Side-chain replacements in a minibinder against fibroleukin

An arginine flanked by tyrosines and small hydrophobic patches marks this site on the fibrinogen C-terminal domain of human fibroleukin. The binder was a 63-residue miniprotein that met the site with two helices. All structures and binding effects described here were computed, not measured.

Target sequence: PVQHLIYKDCSDYYAIGKRSSETYRVTPDPKNSSFEVYCDMETMGGGWTVLQARLDGSTNFTRTWQDYKAGFGNLRREFWLGNDKIHLLTKSKEMILRIDLEDFNGVELYALYDQFYVANEFLKYRLHVGNYNGTAGDALRFNKHYNHDLKFFTTPDKDNDRYPSGNCGLYYSSGWWFDACLSANLNGKYYHQKYRGVRNGIFWGTWPGVSEAHPGGYKSSFKEAKMMIRPKH

Starting binder: SILKELLEVLLVLILKVDPLVAKAKYEKSENAEFIFEILEKIEEIYDIVFKEYKKEIEREERQ

Backbone model:
Amino acid sequence: PVQHLIYKDCSDYYAIGKRSSETYRVTPDPKNSSFEVYCDMETMGGGWTVLQARLDGSTNFTRTWQDYKAGFGNLRREFWLGNDKIHLLTKSKEMILRIDLEDFNGVELYALYDQFYVANEFLKYRLHVGNYNGTAGDALRFNKHYNHDLKFFTTPDKDNDRYPSGNCGLYYSSGWWFDACLSANLNGKYYHQKYRGVRNGIFWGTWPGVSEAHPGGYKSSFKEAKMMIRPKH
Amino acid sequence: SILKELLEVLLVLILKVDPLVAKAKYEKSENAEFIFEILEKIEEIYDIVFKEYKKEIEREERQ
């Protein structure tokens, strides 16, 4: 029979020869229950554990703290894995983060961070990212005015952001590591077409032409977004 | 380039005004529509600079 090994993430399945991108059961901390993740076994050498996916707007990302803690959506379509699970995964091994984005013109760009860690709920799921590499630009550490590194997670119902007189989660209809408020937000509303209003869509502030205006103040979001992690090794 | 630096400054301004619009609308401020109009004007300025920046990039690629 196959060995009964503990598989902490998708890279462990890749190492034993699994090459199909599908759901797998992982146990990053043996003191906690196992859970299912979606593994990307095709992108850049495979072994990626997917934390978040956007492709068609089928899942509502305007969710509560409890929903972001536990996870929501469909692992085979759109989902947020859950902040507790993300914490366990990033605690279990030193992880790198890859973000893949596709706009509605078919342009595909990526961001890669050589360290990614999310703290536990007591520390409000504080984000830690390392050095940037990629083609989409570093929107997580944009400049001295907007930096998501070391920020706490905020949702519409739980304000931990740096905006002293408001709630970025409420204004941008999502859960994210808000500053005051953002230069990036992959958990924004899914817009199929250009939209008007504030930048509450899926947003990556370093995207080429990101602020390009259209008559009437219309904005563009993204057709697809994916966040995934793999051990640094 | 100077144009790229200007775009970054304008984007910072846009991102600071954007939540003010959201806050104004949420609080039902009488200034909400005015602030939104101001944001749209800043975005138009950004677009003007961006188009000029694209010309700069295209000229460099032809060399």

That arginine, target Arg199, formed salt bridges with Asp18 on the binder's first helix and Glu43 on its second. The first helix also laid Leu11 and Leu15 against target Phe142 and Phe203, respectively, and Pro19 and Ala22 among target Tyr163, Tyr171 and Tyr172. Residues numbered above 63 always belong to the target, and the others named here to the binder. Each mutant was made from the template, meaning the best design up to that point.

1. Predicted binding under I14D+K23M+E43Q was about preserved. On the second helix, Gln43 gave up the glutamate's salt bridges to target Arg199 and Lys219 and rested against Ala213. On the first, where Ile14 had only grazed the target, Asp14 paired with Arg199 and hydrogen-bonded to Ser211, while Asp18 lost its own salt bridge. Met23 traded a hydrogen bond to Ser165 for packing against Tyr163. Gains and losses may have cancelled, and the template was unchanged.

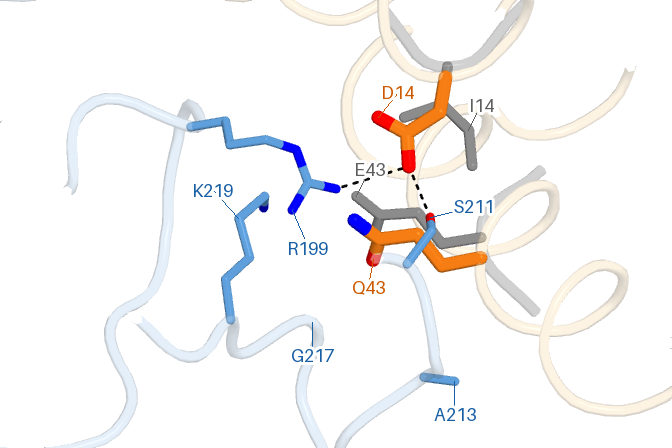
E43Q and I14D near target Arg199, Ser211, Ala213 and Lys219, with old side chains in gray, new ones in orange and target residues in blue. Here and below, any dashes link polar atoms that lie close in one sampled model; only those that persist from model to model count as bonds in the text.

2. According to the structural model, L15V+A22F greatly decreased binding. Leu15 had lain against target Tyr146, Ser183 and Phe203, and Ala22 against Tyr171 and Val198. The mutant could not be placed reliably, so its contacts are unknown. Valine is shorter than leucine and less suited to a helix, while phenylalanine may be too large for the alanine's place. Either could have been responsible, and neither was kept.

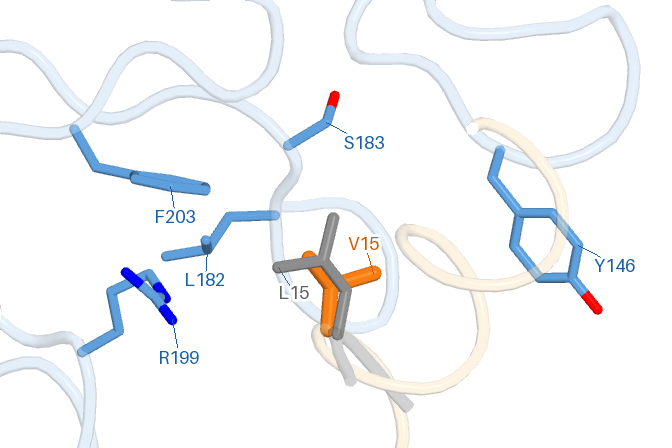
L15V with target Tyr146, Leu182, Ser183, Arg199 and Phe203.

3. L11F+V12F+V21T seemed to hurt predicted binding badly. In the template's first helix, Leu11 touched target Phe142 and Val210, Val12 touched His145, and Val21 touched Val198. No trustworthy pose emerged for the mutant, which was set aside. Two adjacent new rings might have crowded this end of the interface, but their effects could not be separated from each other or from the threonine's.

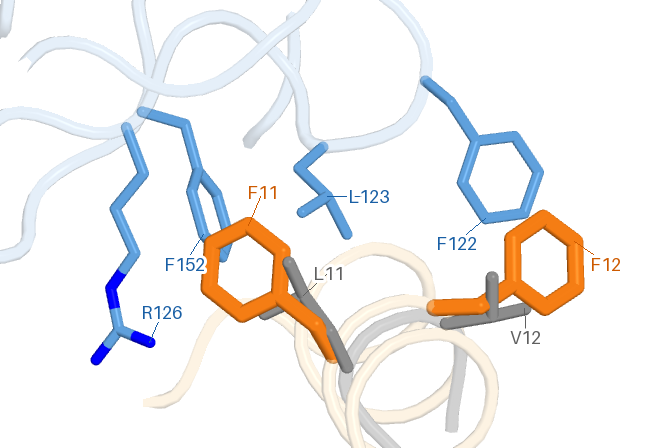
L11F and V12F, with the template superimposed on the mutant's pose, beside target Phe122, Leu123, Arg126 and Phe152.

4. With E8Q+L20M+E27T present, the binder's grip was predicted to hold about steady. All three positions lay at the margins of the first helix's contact surface. Gln8 now brushed target Phe142, Met20 brushed Tyr163 as the leucine had, and position 27 made no lasting contact before or after. Such peripheral side chains probably had little to contribute. A few contacts shifted elsewhere, including loss of the bond from binder Lys23 to Ser165, and the template stood.

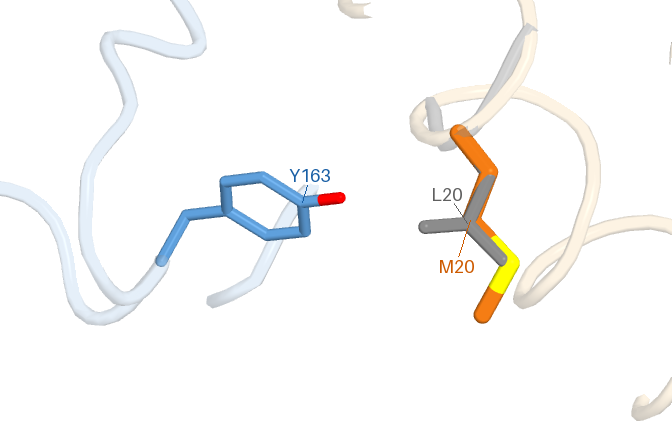
L20M beside target Tyr163.

5. L20M+A22Y was expected to weaken binding, and was not carried forward. The mutant's position on the target was uncertain. Since Met20 had just been tolerated, albeit in different company, suspicion fell on Tyr22. The alanine's methyl group had fitted against target Tyr171 and Val198, and a phenol ring there would plausibly push the first helix off the surface.

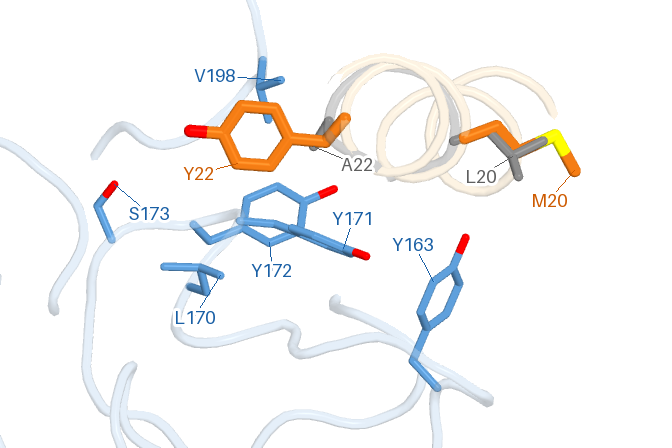
A22Y and L20M with target Tyr163, Leu170, Tyr171, Tyr172 and Val198.

6. For modelled binding, D18T+L39Y was severely detrimental. Besides its salt bridge, Asp18 had hydrogen-bonded to target Tyr172 and to the backbone of Arg199. An uncharged, branched threonine could hardly reproduce that network. Leu39, on the second helix, had only skimmed Arg199, though a tyrosine there might have crowded it. Without a dependable pose these remained inferences, and both replacements were dropped.

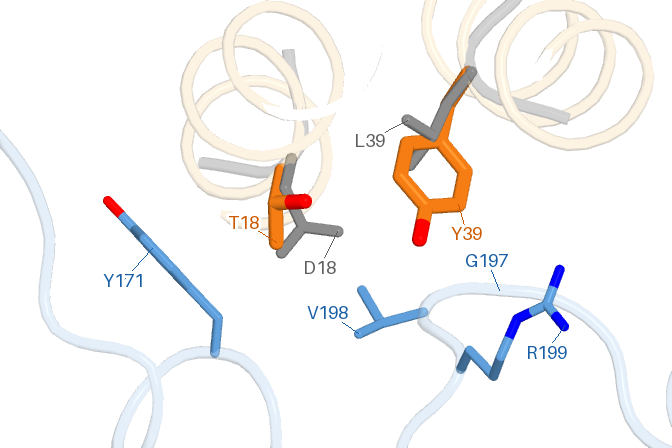
D18T and L39Y, with the template superimposed on the mutant's pose, near target Tyr171, Gly197, Val198 and Arg199.

7. Computed binding under I14N+F36Y was impaired. Asn14 hydrogen-bonded to target Arg199. On the second helix, where Phe36 had rested against Arg196 and Gly197, Tyr36 formed hydrogen bonds to both. Meanwhile binder Leu11 lost Val210, Leu15 lost Ser183, and Asp18 lost its salt bridge. The new bonds may not have repaid the cost of taking polar groups out of water, but the contacts did not settle the cause: the first mutant had lost the same salt bridge with no net penalty. The template was retained.

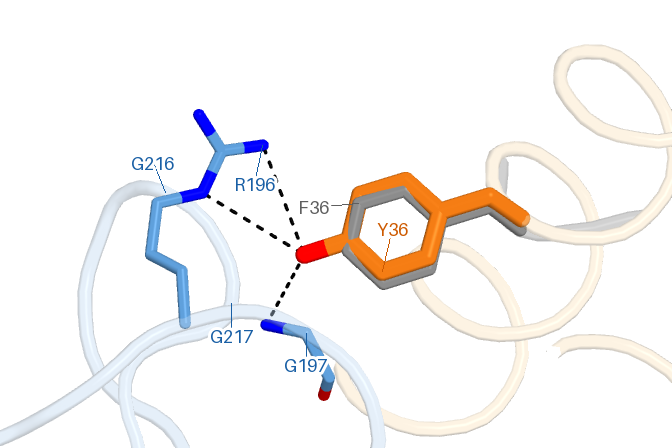
F36Y with target Arg196, Gly197, Gly216 and Gly217.

8. In the structural model, L11F+Y26V+I48K increased binding, and this mutant became the template. Phe11 kept the leucine's contact with target Phe142 and lay against Gly205 in place of Val210. Val26 still reached Leu170 and Tyr171 despite its smaller size, and position 48, on the second helix, stayed clear of the target. An aromatic ring suits a surface made of phenylalanine and glycine, so Phe11 was a plausible contributor, though it was not tested alone. Its presence here also suggested that the third mutant had suffered from its other replacements or from the combination.

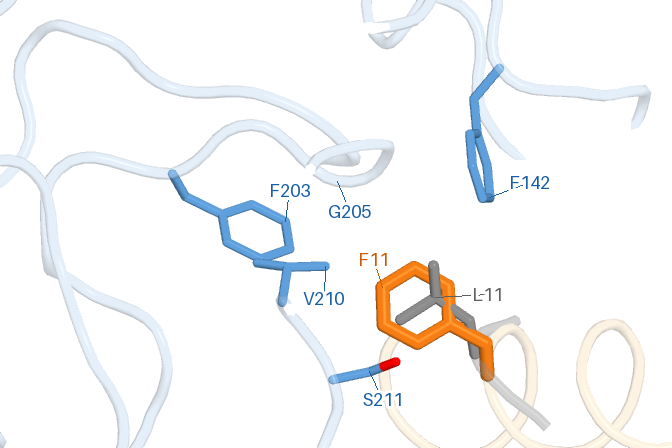
L11F with target Phe142, Phe203, Gly205, Val210 and Ser211.

9. With I14W+E40T+E44Y in place, the binder's hold was predicted to loosen sharply. Glu40 had formed a salt bridge with target Arg196 and touched Gly217, and threonine could not supply that charge. Tryptophan added considerable bulk where Ile14 had just reached Arg199, while Glu44 had had no regular partner. Lost charge pairing and crowding were both possible, but the mutant had no well-defined pose to judge from and was discarded.

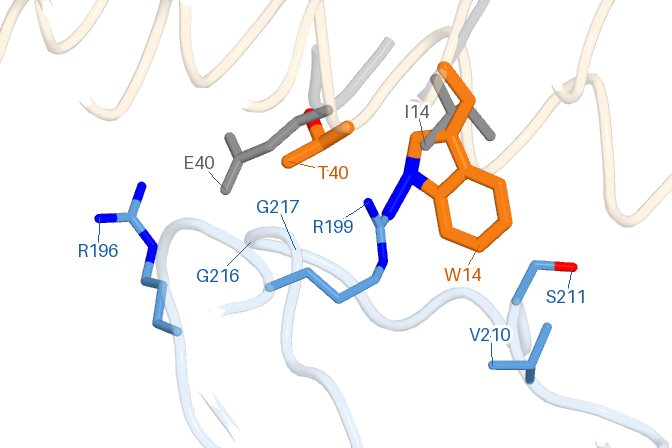
I14W and E40T with target Arg196, Arg199, Val210, Ser211 and Gly217.

10. D18W+P19F+E44Y was expected to weaken binding greatly. Asp18 had tied the first helix to target Tyr172 and Arg199, and Pro19 had nestled against Tyr163 and Tyr172. The replacements removed the carboxylate and put two large rings in the middle of the interface, and no convincing complex resulted. This was the second steep decline involving position 18, consistent with a need for the aspartate, though neither mutant isolated it. The template did not change.

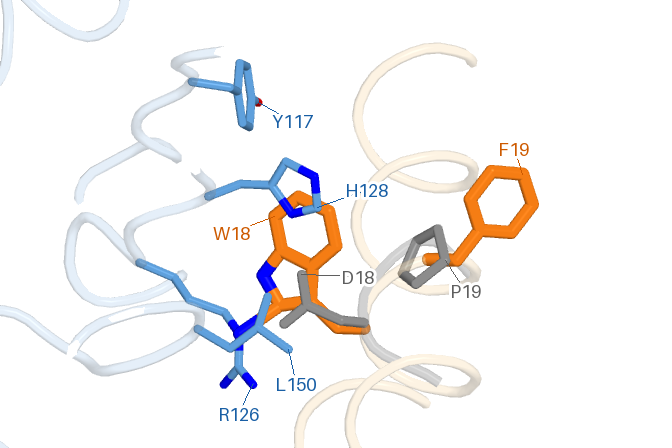
D18W and P19F, with the template superimposed on the mutant's pose, beside target Tyr117, Arg126, His128 and Leu150.

11. A22W+E43D seemed to do great harm to computed binding, and was not kept. Aspartate preserved the charge of Glu43 but had less reach toward target Arg199 and Lys219. The first mutant had survived losing both of those salt bridges, although with possible help from Asp14. The likelier trouble was therefore tryptophan in the small space by Tyr171 and Val198, but the pose was too uncertain to confirm it.

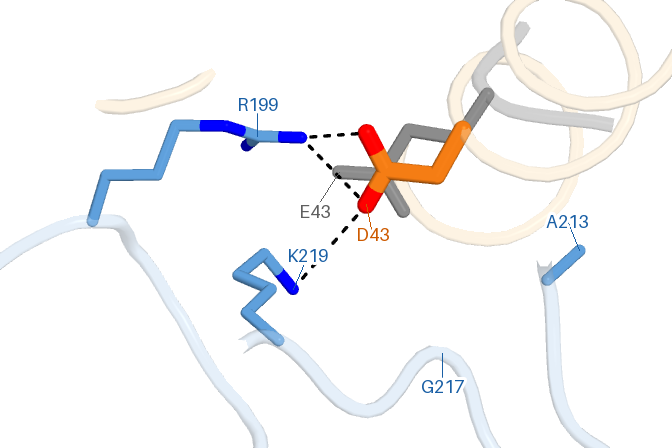
E43D with target Arg199, Ala213, Gly217 and Lys219.

12. For predicted binding, V12S+A22Y+V26M was strongly detrimental. Serine removed the hydrophobic group that had met target His145, and methionine lengthened the side chain facing Leu170 and Tyr171. Again the binder could not be positioned with confidence, and the template stayed. All four mutants with an aromatic residue at position 22 had now fared worse, which pointed to a size limit there.

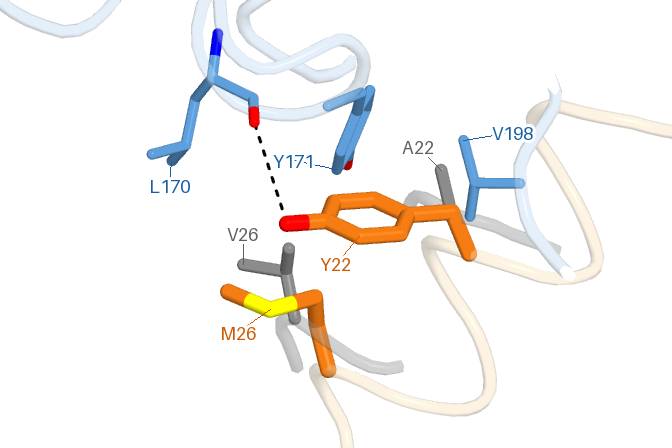
A22Y and V26M with target Leu170, Tyr171 and Val198.

13. Modelled binding under P19L+F50Y was improved, and both replacements entered the template. Where proline had touched target Tyr163 and Tyr172, Leu19 lay against Tyr163, Tyr171 and Cys181 and made a backbone hydrogen bond to Tyr172. Nearby, binder Asp18 gained a backbone bond to Tyr172, Ala22 came against the same ring, and Lys23 bonded to Tyr163, although Leu15 lost its backbone bond to Tyr146. Leucine offers a longer hydrophobic side chain and the amide hydrogen that proline lacks, which may have seated the helix better among the tyrosines. Tyr50 only grazed Gly209 and Glu212, so it seemed the less likely contributor.

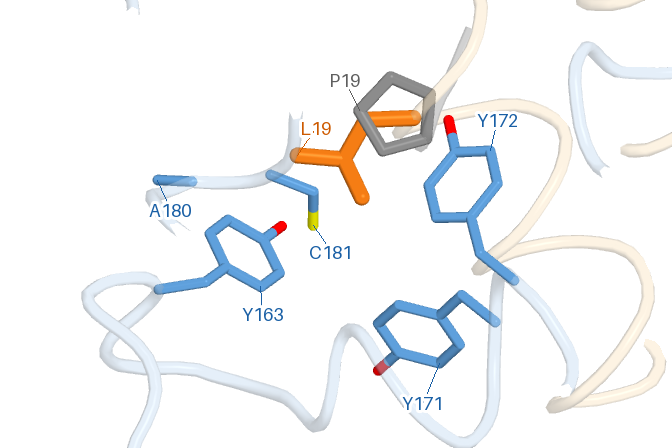
P19L with target Tyr163, Tyr171, Tyr172, Ala180 and Cys181.

14. According to the model, L15M+E44I left binding essentially unaffected. Met15 kept the leucine's contacts with target Tyr146 and Phe203 and extended to Leu182 and Arg199, while position 44 remained at the fringe by Ala213. Binder Glu33 gained a salt bridge to Arg196, but Phe11 lost Gly205, Val210 and Ser211. The flexible methionine apparently fitted, with gains in one place perhaps offset in another, and the template was left as it was.

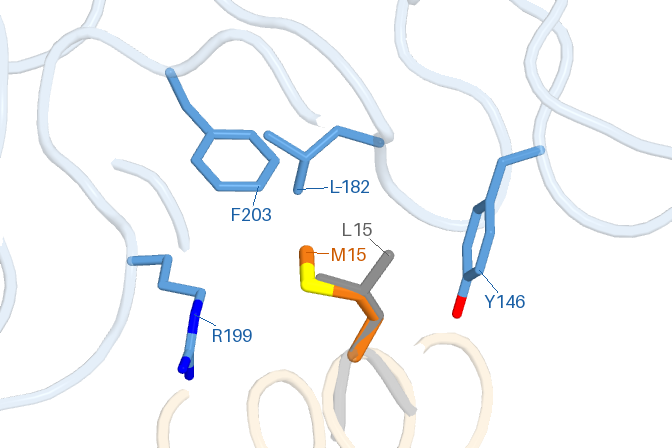
L15M with target Tyr146, Leu182, Arg199 and Phe203.

15. V21T+K25M+E37K seemed to help predicted binding slightly, and was carried forward. Thr21, similar in shape to valine, kept the contact with target Val198. One helical turn along, Met25 brushed Val198 where the lysine had brushed Gly197, and position 37 on the second helix had no stable contact in either form. The contacts did not explain this small gain.

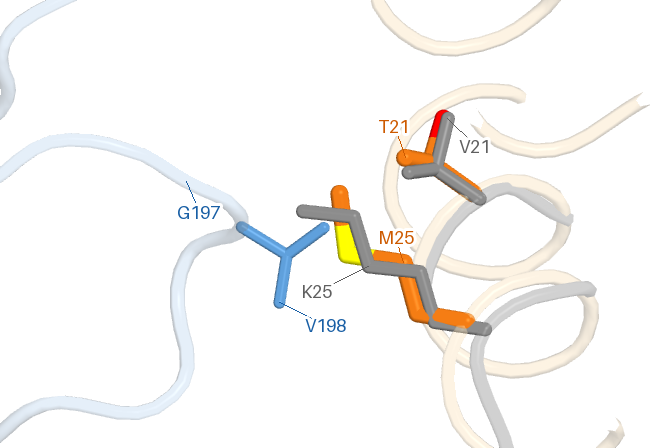
V21T and K25M with target Gly197 and Val198.

That last mutant was the best design overall. It carried L11F+P19L+V21T+K25M+Y26V+E37K+I48K+F50Y, had a confidently modelled interface, and was predicted to bind far better than the starting design.

Final binder: SILKELLEVLFVLILKVDLLTAKAMVEKSENAEFIFKILEKIEEIYDKVYKEYKKEIEREERQ

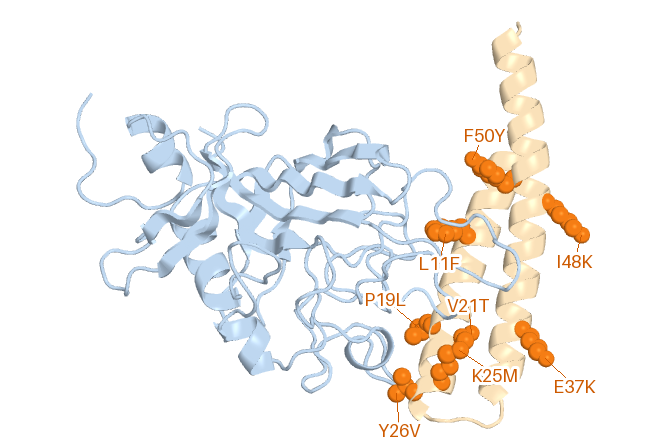
The whole final complex, with the target in pale blue, the binder in pale orange and side chains that differ from the start as orange spheres.

The predictions favor a binder whose first helix carries most of the interface. At its centre they favor aspartate at position 18, engaging target Arg199 and Tyr172, and leucine at 19 against Tyr163, Tyr171 and Cys181. Toward one end, phenylalanine at 11 suits the Phe142 patch, Val12 meets His145, and leucine or methionine at 15 covers Tyr146 and Phe203. Toward the other, position 22 appears to need something as small as alanine, Lys23 supplies hydrogen bonds to Tyr163 and Ser165, and valine suffices at 26. The second helix supports this with Phe36 against target Arg196 and Gly197, and with glutamates at 40 and 43 facing Arg196, Arg199 and Lys219.

The predictions argue most consistently against aromatic residues at 22 and against replacing Asp18. More tentatively, they disfavor shortening Leu15, changing Val12, putting tryptophan at 14, removing the charge at 40, or adding hydrogen bonds at the expense of existing packing. Every mutant combined several replacements, so each of these single-position preferences remains an inference.